# Mutating a minibinder against a FeoA domain protein

The target is a FeoA domain protein from Eubacteriales.

Target sequence: MTSEQAVSSKFQRERNPMVSAPQIPLAMVSGGETVKVLSIRGKDEVQRFLRNLGFIEGAEVTVISELGGNVIVSVKGTRVAVSKSMAARVVTG

Starting binder, the first template: MSLKEAYEKIIEIAKEIYEEAKKLKEGEEKKFEASFKLDNGKILKFKATMYGEDGNKLELEIISPDGKKAKLLYSAKDSEDDFIKLLKELLKQL

Predicted complex (target, then binder):
Amino acid sequence: MTSEQAVSSKFQRERNPMVSAPQIPLAMVSGGETVKVLSIRGKDEVQRFLRNLGFIEGAEVTVISELGGNVIVSVKGTRVAVSKSMAARVVTG
Amino acid sequence: MSLKEAYEKIIEIAKEIYEEAKKLKEGEEKKFEASFKLDNGKILKFKATMYGEDGNKLELEIISPDGKKAKLLYSAKDSEDDFIKLLKELLKQL
């Protein structure tokens, strides 16, 4: 049967079905993408700073520029630049 | 002054703010404000707050002459070169 000659048609390319948005830190989001804030890591002053800038759960964030993990985003209509160490704390989807 | 000259002054001041933020002790806070009157009579505003907590943070706010706001949140534990590059890019977007 020819199906066995076709067995080498193994693939590995998954374009993840749209089951759910991938969760990545804001520091890894590409320029031009819009994501939602899912959570903020940490329980210290950094979390309060980020929330005060508009990084709250469900907020839409558009990455305008990326500079080695540092980002400039638009959130709540304001341009906000965030260091890579702080952007890494913002989990997005 | 021109907008470009005001941005250049902001960058020079930001370098000093970064160094001041690095020196703050836990619990200390320091603020700086400046206004720049441009040749067209409009005002560019610049504010900075430095915190001595959790790795020495700094926050900048720039209000452009047309009212646009931009903010920058940074840790003085991170690279100063990256801080200045990030600020320059933010100013270009205003």

All structures and binding outcomes here come from computation, not from measurement.

## E53R/Y74F

Binder Glu53 lies in a loop near the like-charged target Glu45, and Tyr74, on the binder's fourth strand, rests against target Ser83. What happens when they become arginine and phenylalanine?

The mutant is predicted to bind better and becomes the template. Arg53 forms a salt bridge with Glu45, and Phe74 keeps the Ser83 contact. Binder Asp82 also gains a hydrogen bond to target Asn70, and binder Leu90 meets target Arg79. Relief of charge repulsion may help, but neither mutation is tested alone.

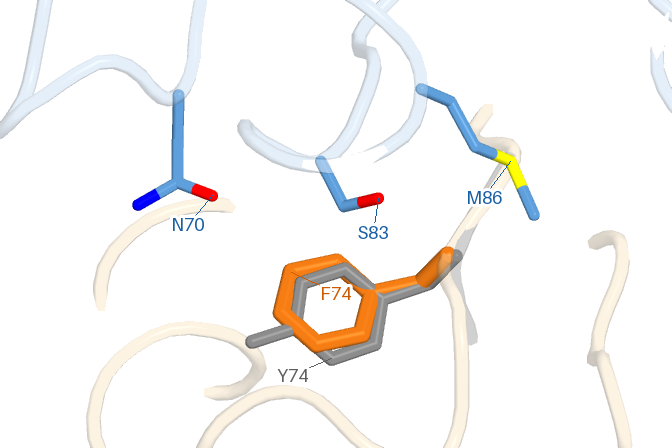
Y74F beside target Asn70, Ser83 and Met86, with the old side chain in gray, the new one in orange and target residues in blue. In every panel, a dashed line is a polar contact in that particular model; the description keeps to bonds found in a majority of the models.

## K77S

Lys77, in a binder loop, makes no lasting contact with the target. Does serine here make a difference?

Predicted binding is about the same, and the template keeps lysine. Ser77 finds no steady partner either, which probably explains the indifference.

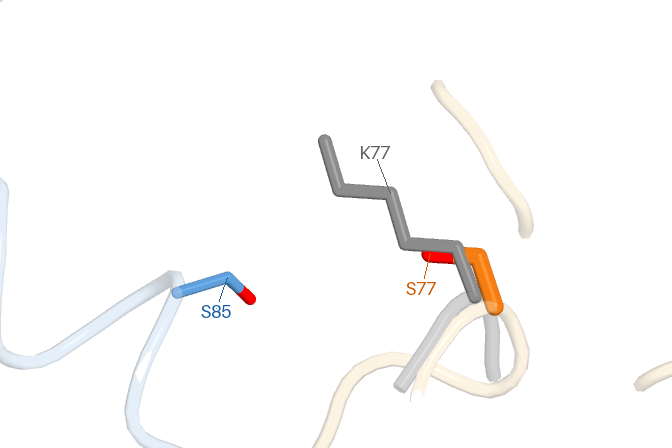
K77S, shown with target Ser85.

## D82G

Asp82, on the binder's second helix, hydrogen-bonds to target Asn70 and forms a salt bridge with target Lys84. How does glycine compare?

This mutant is predicted to bind worse and is dropped. Gly82 only grazes Asn70, and binder Leu90 loses contact with target Arg79. Losing both polar interactions is the likely cost, and glycine may also loosen the helix.

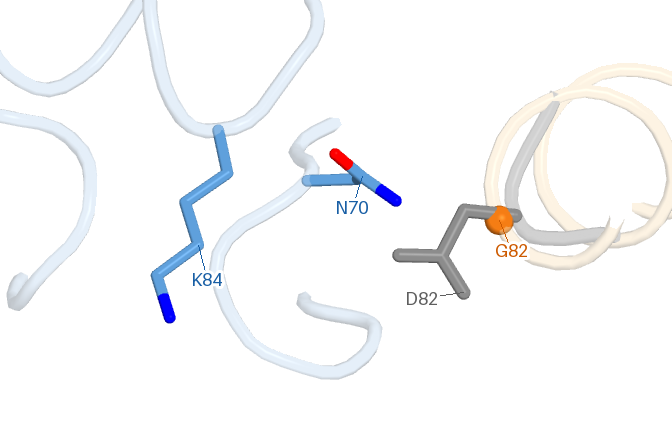
D82G, with target Asn70 and Lys84.

## Y51V/E89H

Tyr51, on the binder's second strand, lies against target Phe49. Glu89, on its second helix, hydrogen-bonds to target Ser65 and touches target Leu67 and Ile72. What do valine and histidine do in their places?

Predicted binding is far worse, so the template stands. Val51 still meets Phe49, and His89 keeps Ser65 and Ile72 but not Leu67. Binder Asp54 gains contact with target Glu45, while binder Asp82 loses its bond to target Asn70 and binder Leu90 leaves target Arg79. Thinner cover of Phe49 or a poorer fit of the helix could be responsible.

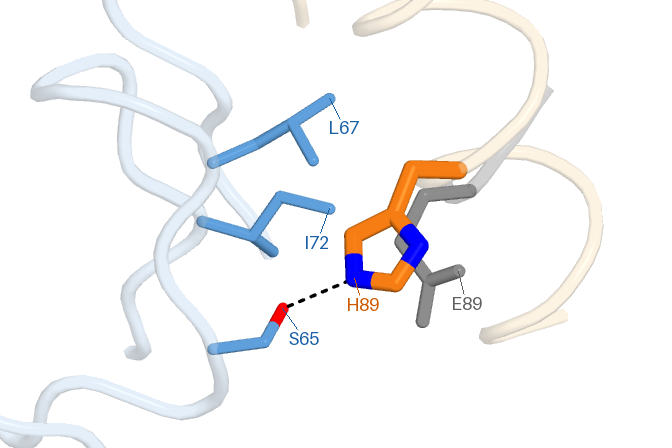
E89H, with target Ser65, Leu67 and Ile72.

## R53H/A70G

Binder Arg53 pairs with target Glu45, while Ala70, on the binder's fourth strand, just brushes target Arg79. What follows from histidine and glycine here?

The pair is predicted to bind worse and is not kept. His53 hardly reaches Glu45, Gly70 stays marginal, and binder Gln93 loses its hydrogen bond to Arg79. The cost may come from the lost polar contacts, a more flexible strand, or both.

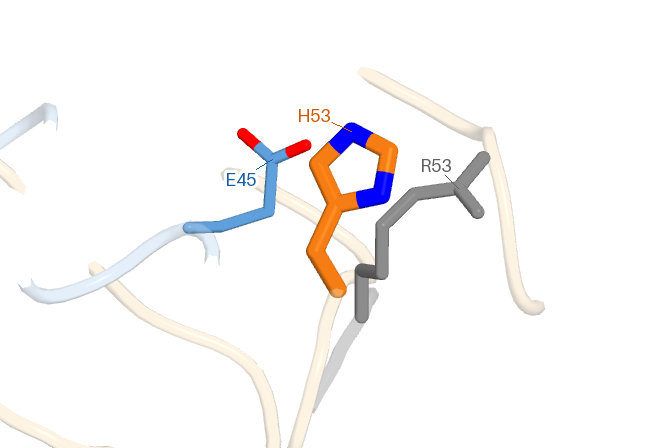
R53H beside target Glu45.

## S75Y/D82Y

Ser75, on the binder's fourth strand, has a backbone hydrogen bond with target Ser83, and binder Asp82 engages target Asn70 and Lys84. What if both become tyrosine?

The mutant is predicted to bind far worse and is set aside. Tyr75 touches target Val46, Ser85 and Met86, and Tyr82 lies against target Leu67. The Asp82 interactions are gone, as is the bond from binder Asp78 to Ser83. The added packing apparently cannot replace this polar network.

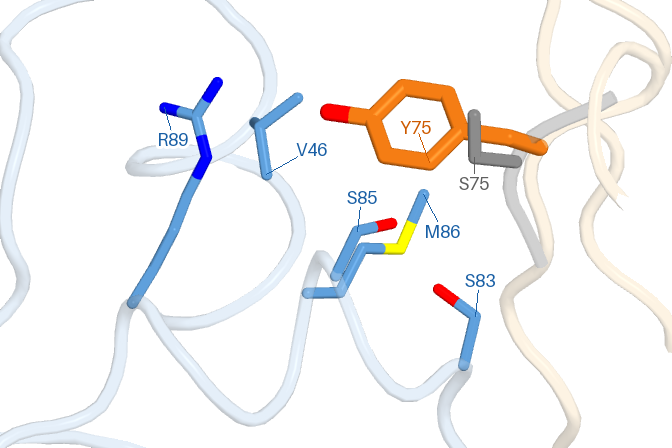
S75Y among target Val46, Ser83, Ser85, Met86 and Arg89.

## L86W/E89Y

On the binder's second helix, Leu86 sits against target Asn70, Ile72 and Ala81, and Glu89 meets target Ser65, Leu67 and Ile72. How do tryptophan and tyrosine fare?

Binding is predicted to be far worse, and the template is unchanged. The mutant cannot be placed reliably on the target, so its contacts are unknown. The large rings may crowd the space between helix and target.

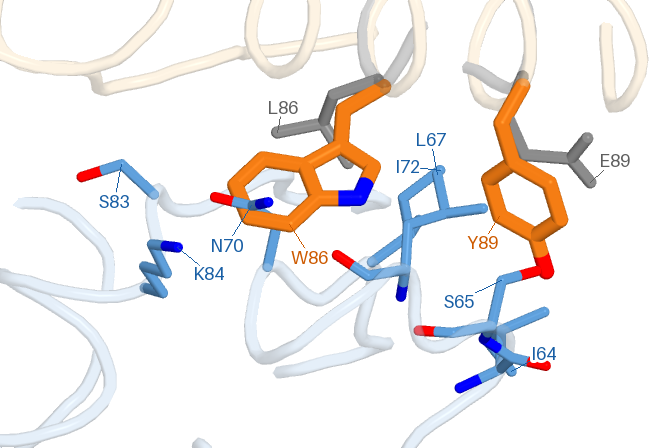
L86W/E89Y overlaid on the template's pose, with target residues including Ser65, Leu67, Asn70 and Ile72.

## L73M/E89S

Leu73, on the binder's fourth strand, touches target Phe49, Leu50, Leu53 and Met86, and its backbone pairs with target Ala81 and Ser83. Binder Glu89 reaches target Ser65, Leu67 and Ile72. What comes of methionine and serine?

This mutant is predicted to bind far worse and is discarded. Met73 keeps the backbone pairing but loses both leucines, and Ser89 scarcely reaches Ser65 and Ile72. Binder Lys85 picks up Leu67, but target Arg79 loses its contact with binder Leu90 and its bond to binder Gln93. Poorer packing at either mutated site could explain the drop.

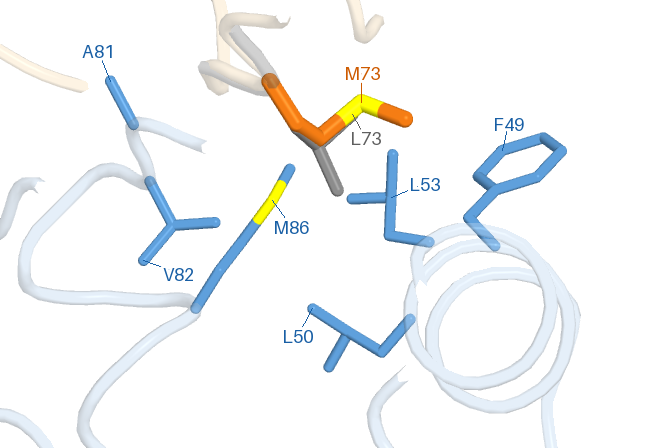
L73M among target Phe49, Leu50, Leu53, Ala81, Val82 and Met86.

## D78E

Asp78, in a binder loop, hydrogen-bonds to target Ser83 and to both the side chain and backbone of target Ser85. What does one extra methylene do?

The mutant is predicted to bind better, and Glu78 joins the template. It makes the same hydrogen bonds, while binder Leu73 and Leu90 lose touch with target Leu50 and Arg79, respectively. The contacts do not explain the gain, though a longer reach might let the bonds form with less strain.

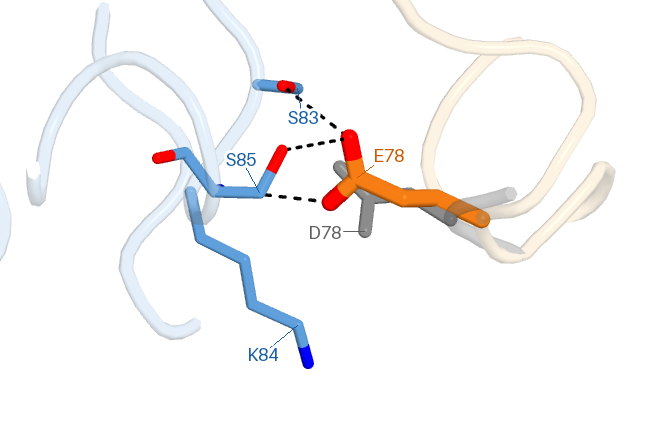
D78E, with target Ser83, Lys84 and Ser85.

## R53K/L86F

Binder Arg53 forms a salt bridge with target Glu45, and binder Leu86 contacts target Asn70, Ile72 and Ala81. What is the effect of lysine and phenylalanine?

Predicted binding is far worse, and neither is kept. No dependable bound arrangement emerges. Lysine preserves the charge, and both mutants with a ring at binder position 86 fare badly, so crowding there is a reasonable suspicion, though no single mutation confirms it.

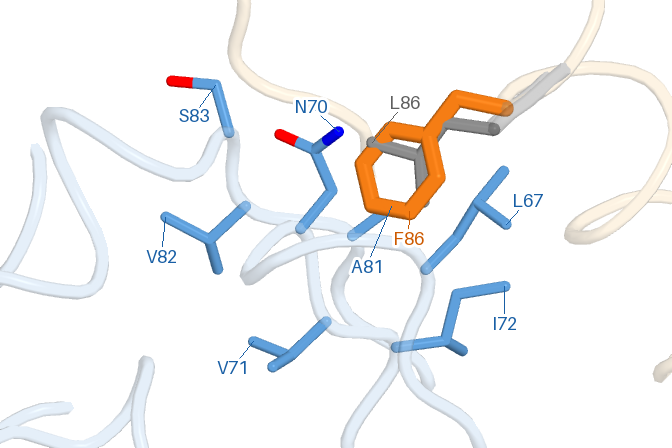
L86F, with target residues including Asn70, Ile72 and Ala81.

## D54N

Asp54, in a binder loop, lies near the acidic target residues Asp44 and Glu45. What happens with neutral asparagine?

The prediction is essentially unchanged, so Asp54 stays. Asn54 removes the like-charge pairing and hydrogen-bonds to Glu45, but such loop contacts may count for little when water competes for them.

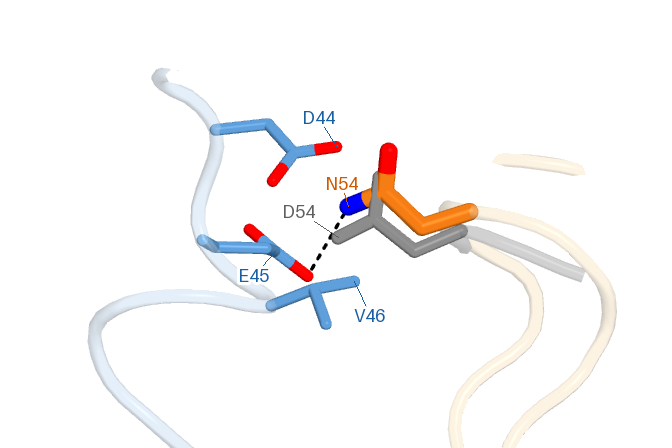
D54N, with target Asp44, Glu45 and Val46.

## K57I/E59I

On the binder's third strand, Lys57 touches target Phe49 and Met86, and Glu59 skims target Leu53. How does a pair of isoleucines compare?

This mutant is predicted to bind better and becomes the template. Both isoleucines meet Phe49, and Ile57 also reaches target Val46. Binder Leu73 gains contact with Phe49, and binder Asp54 with target Asp44 and the Glu45 backbone. Nonpolar, strand-favoring side chains probably suit this hydrophobic face of the target helix, though the share of each mutation is unknown.

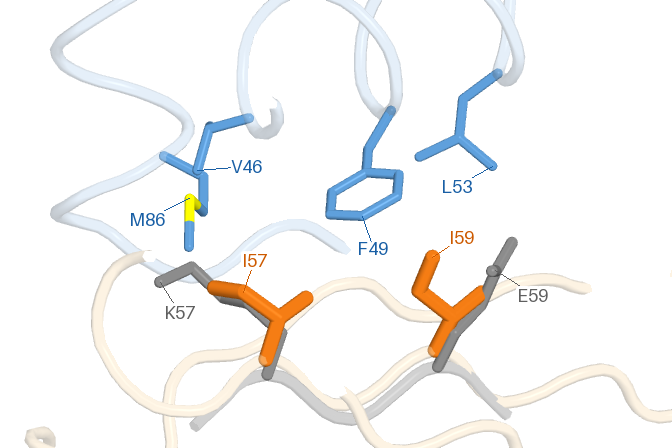
K57I/E59I, with target Val46, Phe49, Leu53 and Met86.

## E78N/L90D

Binder Glu78 hydrogen-bonds to target Ser83 and Ser85, while Leu90, on the binder's second helix, lies against target Ile72, Arg79 and Ala81. What do asparagine and aspartate bring?

The result is predicted to bind far worse, leaving the template as it is. Its position on the target is too uncertain to read contacts from. A charge facing Ile72 and Ala81 is probably costly, and the shorter, neutral Asn78 may also serve the serines less well.

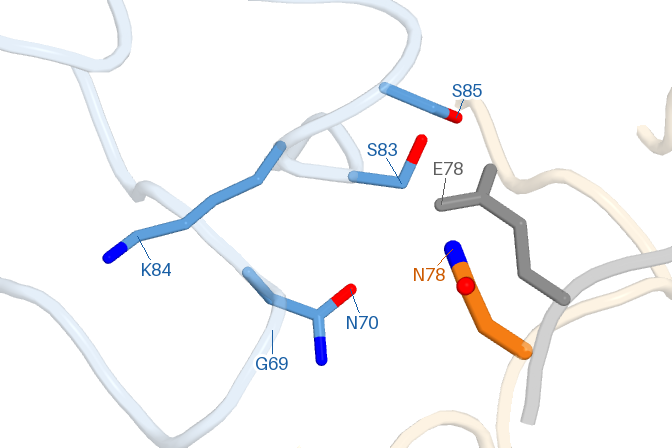
E78N, with target Gly69, Asn70, Ser83, Lys84 and Ser85.

## I13K/F74W

Ile13, on the binder's first helix, has no persistent target contact, and binder Phe74 rests on target Ser83. Do lysine and tryptophan change the prediction?

The mutant is predicted to bind about as well as the template and is not adopted. Lys13 remains without a partner, while Trp74 adds contact with target Asn70. Binder Asp82 loses its bond to Asn70 and binder Glu78 its packing against target Ser85, so gains and losses may cancel.

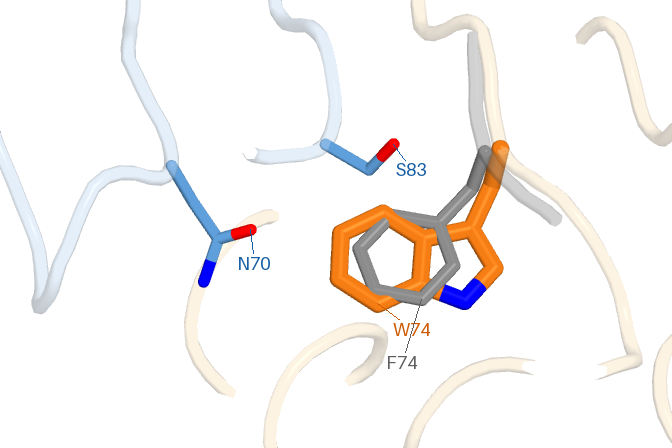
F74W, with target Asn70 and Ser83.

## R53E/S75T

In this template, binder Arg53 touches target Glu45 without a salt bridge, and binder Ser75 lightly brushes target Ser83, Ser85 and Met86. What happens with glutamate and threonine?

Predicted binding stays level, and the template is retained. Glu53 again faces a like charge, while Thr75 settles against Met86. Binder Asp54 trades target Asp44 and Glu45 for a salt bridge with target Arg89. Either these changes offset the repulsion, or the charge at binder position 53 matters little here.

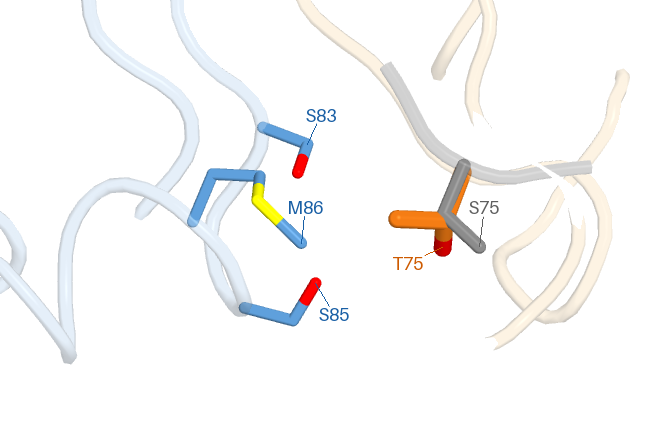
S75T, with target Ser83, Ser85 and Met86.

## I59Y/L90Y

Binder Ile59 touches target Phe49, and binder Leu90 meets target Ile72, Arg79 and Ala81. How does tyrosine do at both positions?

There is little change in predicted binding, so neither is carried forward. Tyr59 adds target Leu53, and Tyr90 adds target Val80 and a hydrogen bond to the Arg79 backbone. Binder Lys71 loses its own backbone bond to Arg79, which may offset the new contacts.

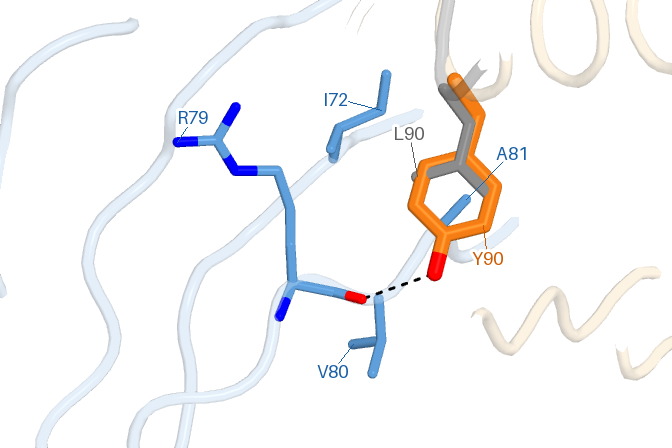
L90Y, with target Ile72, Arg79, Val80 and Ala81.

## D54E/Q93E

Binder Asp54 touches target Asp44 and Val46 and bonds to the backbone of target Glu45. Gln93, on the binder's second helix, hydrogen-bonds to target Ser65 and Arg79 and touches target Ile72. What if both become glutamate?

The mutant is predicted to bind about equally, and the template stays. Glu54 keeps Asp44 and Val46 but loses the backbone bond. Glu93 forms a salt bridge with Arg79 while giving up Ser65 and Ile72. Binder Ile57 also leaves Val46, and binder Glu89 leaves Ile72, so the exchange appears to be an even one.

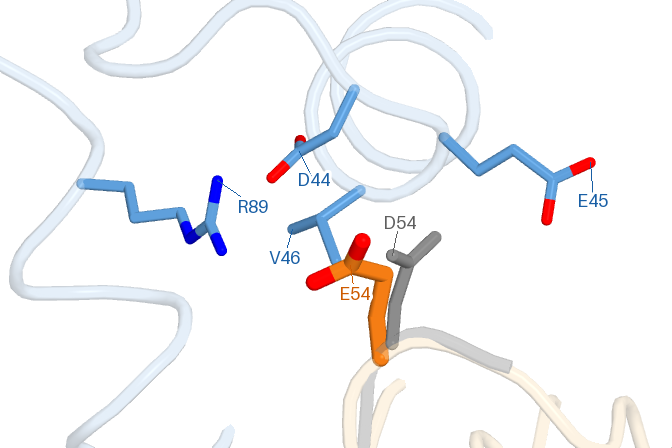
D54E, with target Asp44, Glu45, Val46 and Arg89.

## E53R/K57I/E59I/Y74F/D78E

The best design overall carries these five mutations. It is predicted to bind far better than the starting binder, and its interface is modeled with confidence.

Final sequence: MSLKEAYEKIIEIAKEIYEEAKKLKEGEEKKFEASFKLDNGKILKFKATMYGRDGNILILEIISPDGKKAKLLFSAKESEDDFIKLLKELLKQL

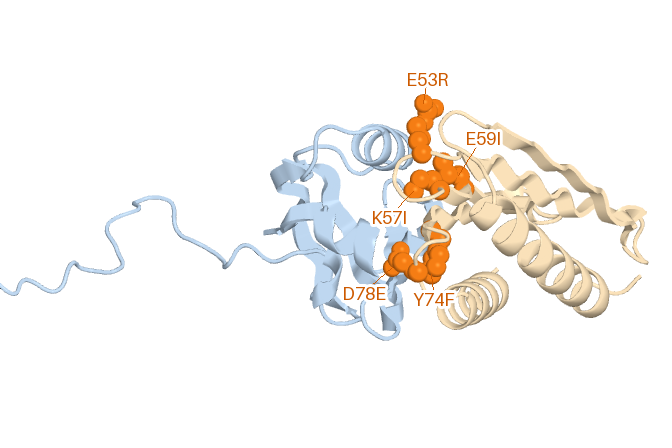
The final complex, with the target in pale blue, the binder in pale orange and side chains that differ from the start as orange spheres.

The predictions favor a binder strand whose backbone, at Lys71 and Leu73, pairs with target Arg79, Ala81 and Ser83. Beside it, they favor hydrophobic cover for target Phe49 and its helix, supplied by binder Tyr51, Ile57, Ile59 and Leu73. On the binder's second helix, Leu86 and an uncharged, bulky residue at 90 cover target Ile72 and Ala81, with Glu89 reaching target Leu67.

At the polar edge, the predictions favor glutamate at binder position 78 for target Ser83 and Ser85, and aspartate at 82 for target Asn70 and Lys84. Binder positions 54 and 77 tolerate the changes tried, and 74 accepts different aromatic rings. Arginine at 53 suits target Glu45 but does not appear essential.

The changes to avoid are loss of binder Asp82 and, on the evidence of paired mutations only, aromatic rings at 86, aspartate at 90, and replacement of Tyr51, Leu73 or Glu89. New contacts that displace existing hydrogen bonds tend to bring no gain in predicted binding.